# Reading an antibody interface on a methyltransferase DNA-binding domain

## The binding site

We begin with an antibody Fv bound, in a model, to a bacterial methylated-DNA-[protein]-cysteine S-methyltransferase DNA binding domain-containing protein. Every structure and binding outcome here is a prediction, with no experiment behind it.

The target: MAKRGNRLHGDVAELSAFQLVYRLVRQIPPGRVLTYGQISARLGHLLSPAAVGWALHVCPADVPWHRVVNAQGRCSTERLPDFPPGLQRRLLEAEGVVFDPQGRLDLAYYAWDGGAGASFDDGKERQGP

The starting design: VH: EVQLVQSGAEVKKPGASVKVSCKASGYTSTHNATHWVRQAPGQGLEWIGGIAPGYGYTKYRRKFQGRVTMTADTSTSTVYMELSSLRSEDTAVYYCTRLGSENGDSPRYYWGQGTLVTVSS VL: DVQVTQSPSSLSASVGDRVTITCRSSQSLTDDDGFSGLSWYLHKPGKAPQLLIYGASMRASGVPDRFSGSGSGTDFTLTISSLQPEDFATYYCLQMYYNTWTFGQGTKVEIK

Predicted starting complex, target first:
Amino acid sequence: MAKRGNRLHGDVAELSAFQLVYRLVRQIPPGRVLTYGQISARLGHLLSPAAVGWALHVCPADVPWHRVVNAQGRCSTERLPDFPPGLQRRLLEAEGVVFDPQGRLDLAYYAWDGGAGASFDDGKERQGP
Amino acid sequence: EVQLVQSGAEVKKPGASVKVSCKASGYTSTHNATHWVRQAPGQGLEWIGGIAPGYGYTKYRRKFQGRVTMTADTSTSTVYMELSSLRSEDTAVYYCTRLGSENGDSPRYYWGQGTLVTVSS
Amino acid sequence: DVQVTQSPSSLSASVGDRVTITCRSSQSLTDDDGFSGLSWYLHKPGKAPQLLIYGASMRASGVPDRFSGSGSGTDFTLTISSLQPEDFATYYCLQMYYNTWTFGQGTKVEIK
């Protein structure tokens, strides 16, 4: 596996770190979620959880950014000036997600467990290396 | 590449209104808002408010509520800021700015060139 | 109402000096995942503001390595490791975490 500039030989050559986030997030099914930390870990910590948040802040329209929540199962866009208050929660509720009175979803129930096998199938994105 | 082009300079009398336009080209389809920021002579940067047209959402700094209206024409990728009941202290350069990304690599705020609004008797 | 205060309001330095500017917020700008709604801008007369640092510590594209940001919670720092002649400008921190934008009052950096 060649190192490295972030080039990966084979399937994902020339994707930026943000584009890797978008590819993963597009795979999350309706009614399921990942946390920013789970995305960070699945990408081998190429980005911190905070950097994943910034990637989703500028994502293309087809990326289901609303399916990414914080480690407490809360919608993190509520305080950001670019989003109407409550929008992320309403989008998740339309997909069947239930929140408790403190605005938390049950991560054990709603967390998406797919995609982990896909990461191993790619062998850590062997270097394109 | 995203480019924001603003309407030209305006001279206004106290009590009038001004409407500044901000047209985006190379627009990346995102949920990002357009924000308006001004700088009066000898002063720092001051946020006026923002508009997210895709969500039907505006937010204004409390100081400007009742005097500012932000609208959008999504068919032309143009955002407008209208400030009414103008006073001499509203003399400033007005900027529009908008968050996007450079080739999907990092966030970038794109800025218009600025519009000078002069309020004088 | 989030208050954001920069220090110092101005400074003079020589080319090659290390320059440090601080920004303090009245409320935490950092969430539990380490996301910080704090950015640093450079502004020169007659030009639009230029983003230097986003998320407290992440360098924007095209920004030279001599610029770095640090901090979390309420206390944040911009550092210029070796000041260059093109770095004279006014620097602003910006909070964008509490549904609004608040700029600091600015720090004017003058080169001797």

Numbering runs sequentially along each chain, not by an antibody scheme. Heavy-chain CDR-H3 lies against the target's F18, W54 and V58. The target's stretch from E78 to P85 meets light-chain CDR-L3 and heavy-chain CDR-H1 and CDR-H2, while light-chain CDR-L1 reaches target N70 and Q72.

Each trial makes two substitutions in the best design so far, which we call the reference.

## Around the target's D82, S16 and R79

Trial 1 combines heavy-chain A33H and A52R. The first alanine rests against target D82, and the second only grazes it. The predicted effect on binding is neutral, so the reference stays. Both new residues hydrogen-bond to D82, but heavy-chain H31 and Y57 lose target F83, which may cancel the gain.

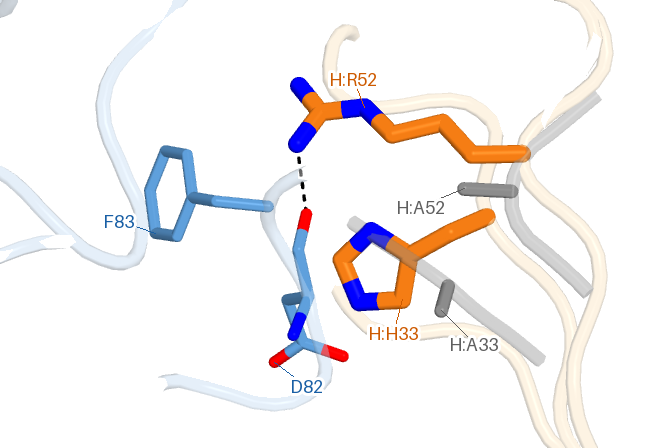
Heavy-chain A33H and A52R beside target D82 and F83, with old side chains gray, new ones orange and target residues blue. These views use one predicted model apiece and draw its polar contacts as dashes; the discussion ignores those that don't recur across predictions.

Trial 2 pairs heavy-chain G104S with light-chain M58V. The glycine's backbone hydrogen-bonds to target S16, and the methionine touches target A51. This variant is expected to bind far less tightly than the reference. No reliable pose emerges. CDR-H3 may need glycine's backbone freedom, but we cannot separate the two substitutions.

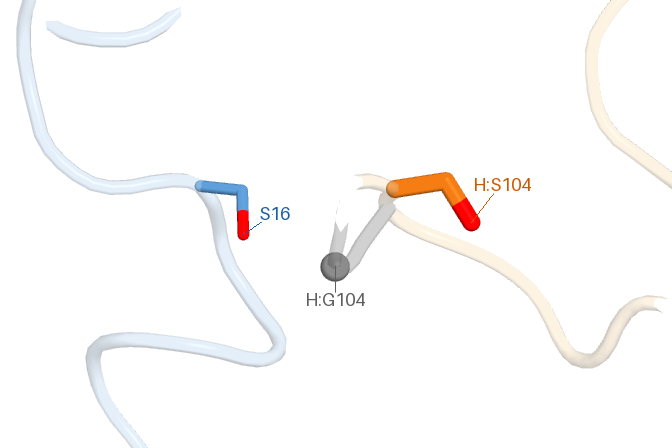
Heavy-chain G104S beside target S16.

Trial 3 makes heavy-chain Y55F and light-chain N99Q. The tyrosine lies against target P84 and L87, while the asparagine hydrogen-bonds to the target backbone from E78 to L80. The predicted affinity roughly equals that of the reference, which stays. Phenylalanine adds target W65 and F83, and glutamine reaches F83 and P85. The tyrosine's hydroxyl looks dispensable, and extra contacts need not bring a gain.

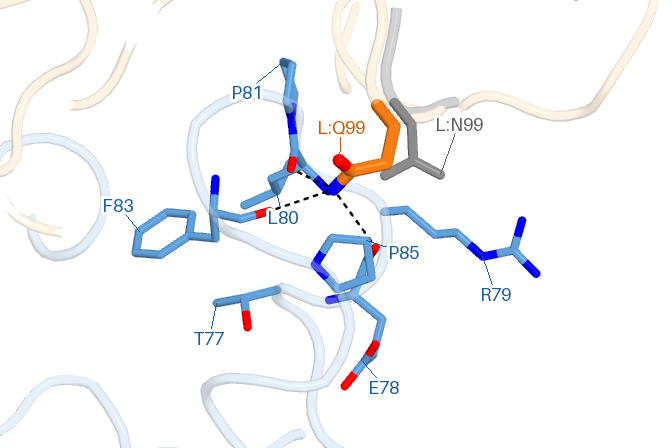
Light-chain N99Q among target E78, R79, L80, F83 and P85.

## The target's W54 face and its flanks

Trial 4 introduces light-chain Y54D and G55L. The tyrosine leans on target W54, which the glycine just brushes. What follows for binding? It is predicted to worsen greatly. There is no dependable pose to inspect, but trading an aromatic neighbor for a charge, with new bulk next door, plausibly suits the tryptophan poorly.

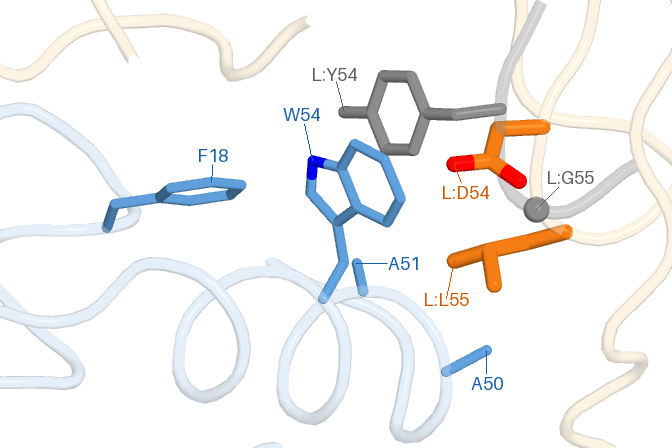
Light-chain Y54D and G55L near target F18, A50, A51 and W54.

Trial 5 joins heavy-chain S106I to light-chain F35M. The serine skims target F18, and the phenylalanine covers target G53, W54 and L80. The computed effect on binding is strongly negative. Isoleucine meets target E14, L15 and F18, while methionine sits on A50 and G53. CDR-H3 loses contacts with target S16, W54 and V58, suggesting that the loop is displaced.

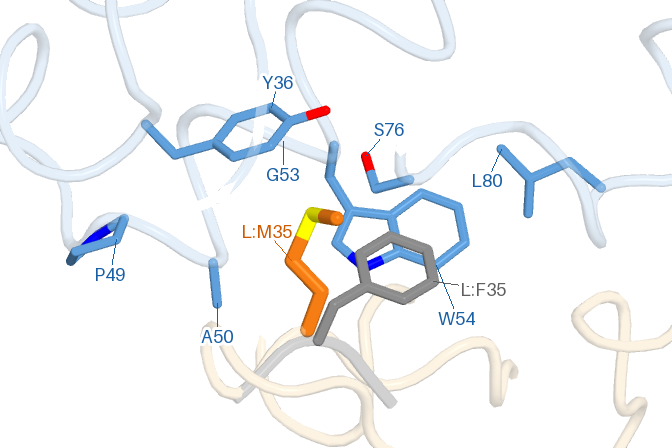
Light-chain F35M near target A50, G53, W54 and L80.

Trial 6 makes heavy-chain Y57L and S106F. The tyrosine lies along target F83, P84 and P85, and the serine is again at the edge of F18. We expect this variant to bind far more weakly than the reference. It has no convincing pose. Both bulky replacements of heavy-chain S106 accompany large losses, so space may be limited, though each comes with the removal of an aromatic ring elsewhere.

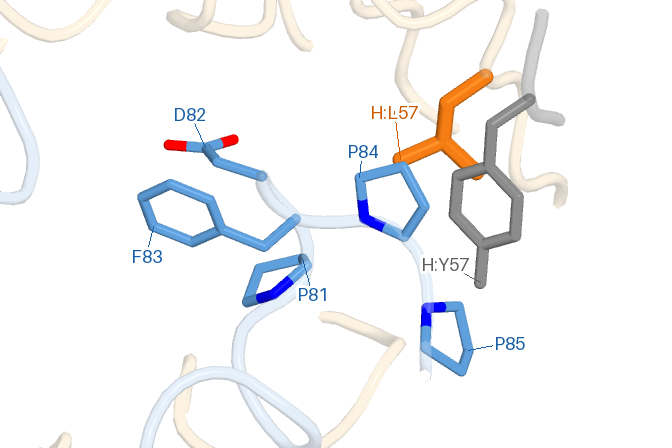
Heavy-chain Y57L beside target P81 through P85.

Trial 7 combines heavy-chain D105H with light-chain M58V. The aspartate lightly touches target S16 and F18, and the methionine contacts target A51. The modelled affinity trails the reference by a wide margin. Histidine settles against target L15, while valine finds no lasting contact. M58V is shared with trial 2, but both trials also alter the CDR-H3 tip, so either change could be responsible.

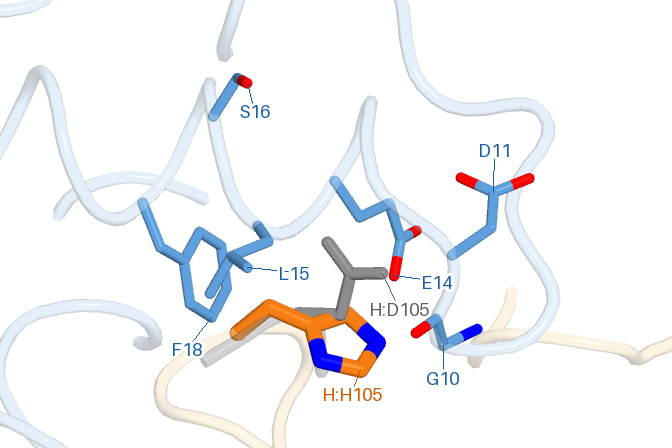
Heavy-chain D105H near target L15, S16 and F18.

Trial 8 makes light-chain D32K and F35L. The aspartate hydrogen-bonds to target Q72, and the phenylalanine spans target G53, W54 and L80. As for the consequences, predicted binding worsens. Lysine touches Q72 without that bond, and leucine contacts target A50 and W54. The charge reversal, the missing ring or both may account for the loss.

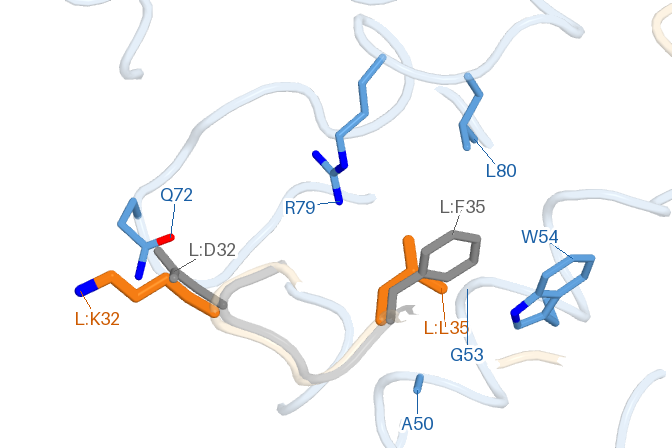
Light-chain D32K and F35L with target A50, W54, Q72 and L80.

## The target's R79 and neighboring helices

Trial 9 introduces light-chain Y97L and N99R. Both original residues lie against target R79, and the asparagine also bonds to the surrounding backbone. The predicted effect on binding is positive, and this design becomes the reference. Leucine keeps the R79 contact, while arginine extends to target P85 and the F83 backbone. Glutamine has similar reach in trial 3 without a gain, so reach alone does not explain this.

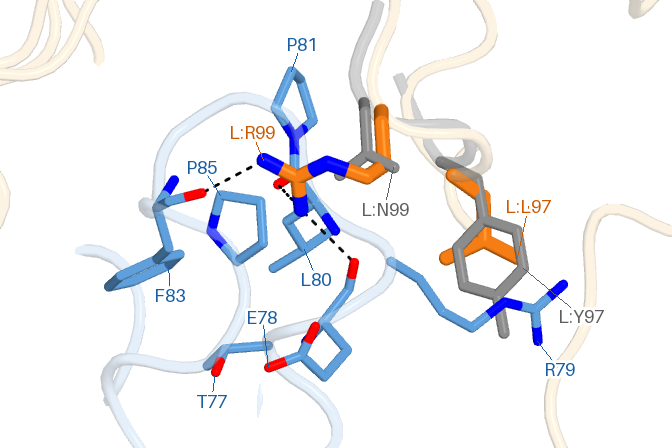
Light-chain Y97L and N99R among target E78, R79, F83 and P85.

Trial 10 pairs heavy-chain H31Y with light-chain M96L. The histidine bonds to the backbone of target H57 and touches F83, and the methionine meets target W54. The variant is expected to bind about as well as the reference, which we keep. Tyrosine merely grazes target A61, and leucine retains W54. New packing elsewhere, on target G53, W54 and V58, may offset the histidine's lost contacts.

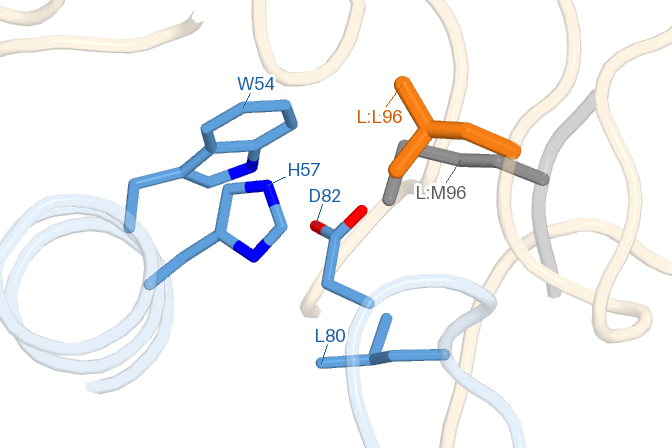
Light-chain M96L near target W54, H57, L80 and D82.

Trial 11 makes heavy-chain P107A and light-chain L97N. The proline rests on target F18 and W54, the leucine on target R79. The predicted affinity exceeds that of the reference, and both substitutions carry forward. Alanine keeps both aromatic contacts, asparagine hydrogen-bonds to R79, and heavy-chain W47 and K59 reach target P81. A polar partner probably suits the arginine, although the alanine may also contribute.

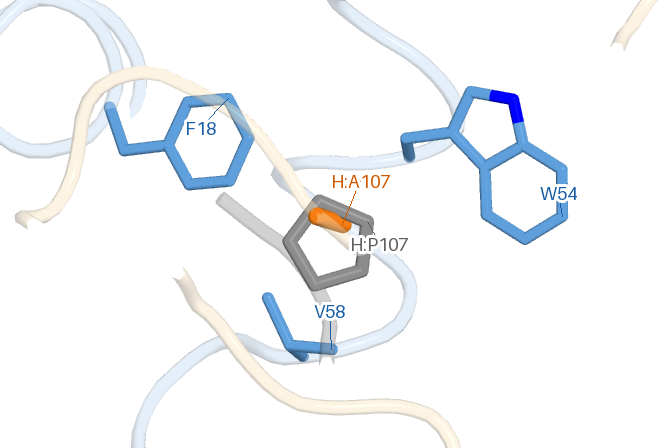
Heavy-chain P107A beside target F18, W54 and V58.

Trial 12 makes light-chain N97Y and R99Q. The asparagine bonds to target R79, and the arginine to the target backbone at E78 through L80 and at F83. Here the prediction is that binding worsens sharply. Tyrosine touches R79 without a hydrogen bond, glutamine misses F83, and heavy-chain W47 and K59 leave target P81. Together these suggest a looser hold on this whole stretch.

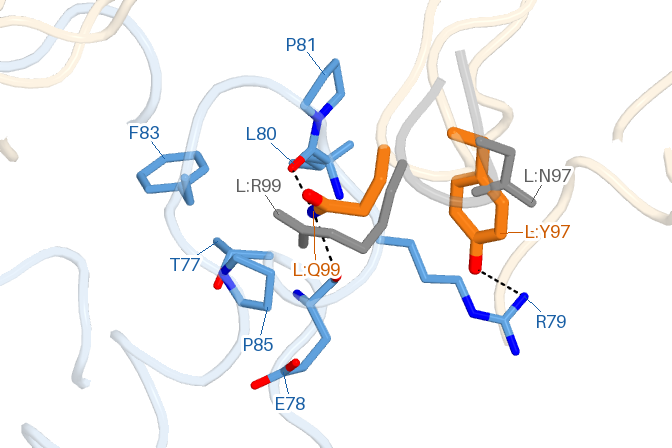
Light-chain N97Y and R99Q among target E78, R79, P81 and F83.

## From the target's C59 loop across to R79 and D82

Trial 13 introduces heavy-chain Y27E and Y55R. The first tyrosine bonds to the backbone of target C59, and the second covers target F83, P84 and L87. The modelled effect on binding is strongly negative. Glutamate makes no stable contact, arginine loses L87, and heavy-chain H31 loses its bonds to target L56 and H57. A charge seems a poor replacement for a ring at one or both sites.

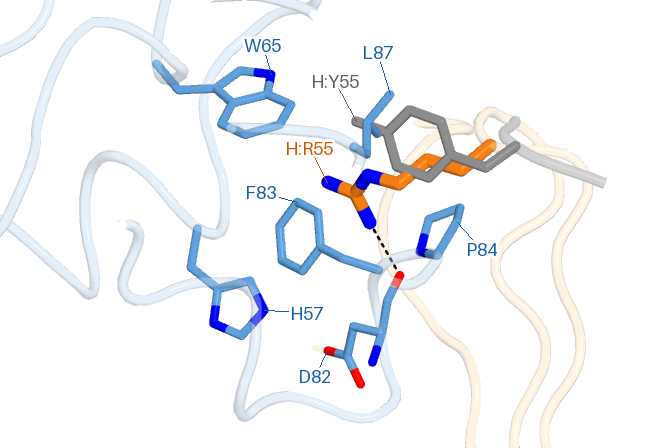
Heavy-chain Y55R near target W65, F83, P84 and L87.

Trial 14 combines heavy-chain T30E and light-chain D31K. The threonine brushes target A61, and the aspartate forms a salt bridge with target R79. This variant is predicted to bind less tightly than the reference. Glutamate remains at the margin, while lysine puts a positive charge against R79. The lost salt bridge is a likely cause, though heavy-chain H31 also loses hydrogen bonds.

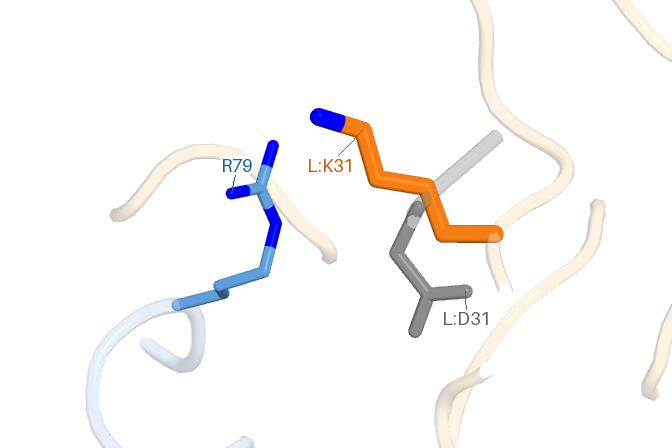
Light-chain D31K beside target R79.

Trial 15 makes light-chain M58I and M96D. Both methionines now touch the target only faintly, the first at S48 and the second at R79 and L80. The computed affinity exceeds that of the reference, so this design takes its place. Isoleucine skims target A50, and aspartate stays at the fringe of R79 and L80. The contacts do not explain the gain, though a negative charge near R79 might help.

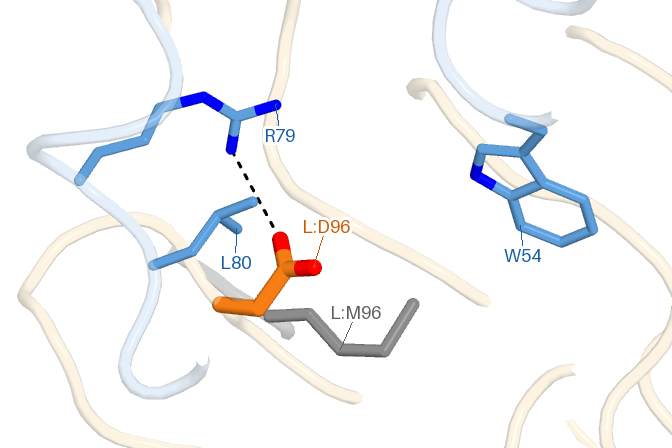
Light-chain M96D near target W54, R79 and L80.

Trial 16 introduces light-chain G37Y and N97S. The glycine has no consistent target contact, and the asparagine bonds to target R79. And the consequence? Predicted binding holds, and the reference is unchanged. Serine preserves the hydrogen bond, so a small polar residue may be enough. Tyrosine adds packing against target R79 and L80 with no net benefit for the pair.

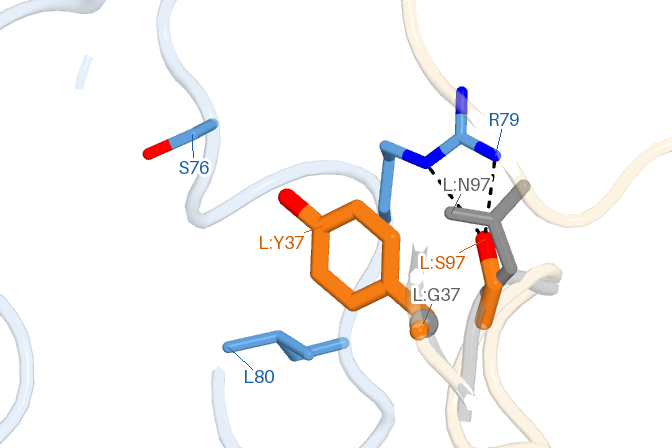
Light-chain G37Y and N97S beside target S76, R79 and L80.

Trial 17 pairs heavy-chain H35K with light-chain D96I. The histidine hydrogen-bonds to target D82, and the aspartate grazes target R79 and L80. The predicted effect on binding is negative. Lysine forms a salt bridge with D82, but light-chain D32 loses one with target R104, and light-chain Y98 loses its backbone bond to R79. Isoleucine keeps only a faint contact and removes the charge near R79. These losses may outweigh the new bridge.

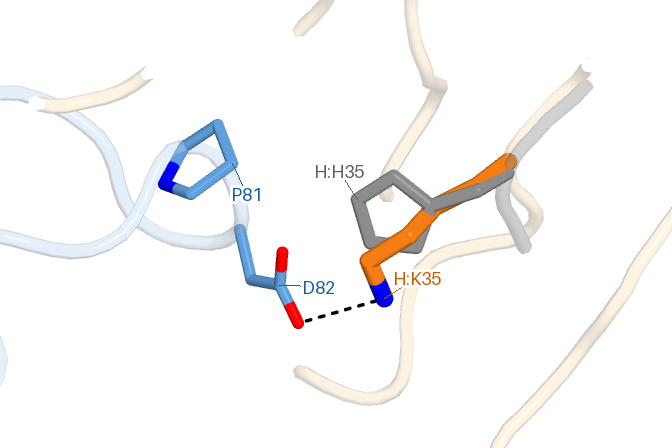
Heavy-chain H35K beside target P81 and D82.

## The whole interface

The best design is that of trial 15, predicted to bind far better than the start. It carries heavy-chain P107A and light-chain M58I, M96D, Y97N and N99R.

Its sequence: VH: EVQLVQSGAEVKKPGASVKVSCKASGYTSTHNATHWVRQAPGQGLEWIGGIAPGYGYTKYRRKFQGRVTMTADTSTSTVYMELSSLRSEDTAVYYCTRLGSENGDSARYYWGQGTLVTVSS VL: DVQVTQSPSSLSASVGDRVTITCRSSQSLTDDDGFSGLSWYLHKPGKAPQLLIYGASIRASGVPDRFSGSGSGTDFTLTISSLQPEDFATYYCLQDNYRTWTFGQGTKVEIK

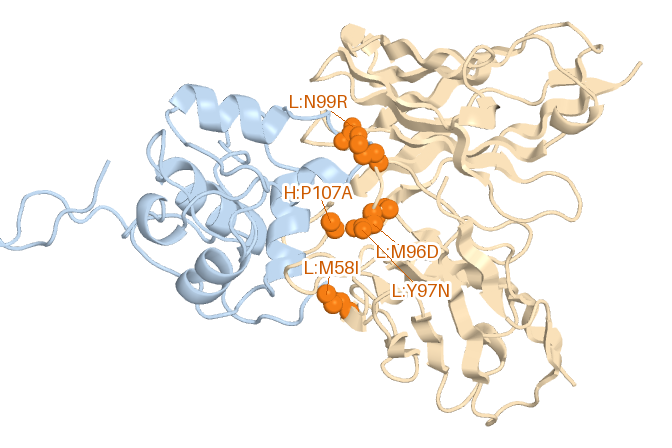
The final complex, with the target pale blue, the binder pale orange and side chains that differ from the start as orange spheres.

So what does this target want? Because substitutions come in pairs, each preference is an inference. Around target R79, the predictions favor a small hydrogen-bonding residue at light-chain 97, aspartate at light-chain 31 and perhaps 96, and arginine at light-chain 99, which holds the target backbone and pairs with E78. They also favor an acid at light-chain 32, facing target R74 and R104.

On the hydrophobic surfaces, they favor aromatic rings at heavy-chain 55 and 57 against target F83 and P84, at light-chain 54 against target W54, and at light-chain 35. Histidine at heavy-chain 35 suits target D82, and a compact tip of heavy-chain G104, D105, S106 and A107 suits target S16 through F18.

They disfavor positive charges at light-chain 31 and 32, charged or aliphatic replacements for those rings, and added bulk at the CDR-H3 tip. A new contact has to be weighed against whatever the rest of the interface gives up.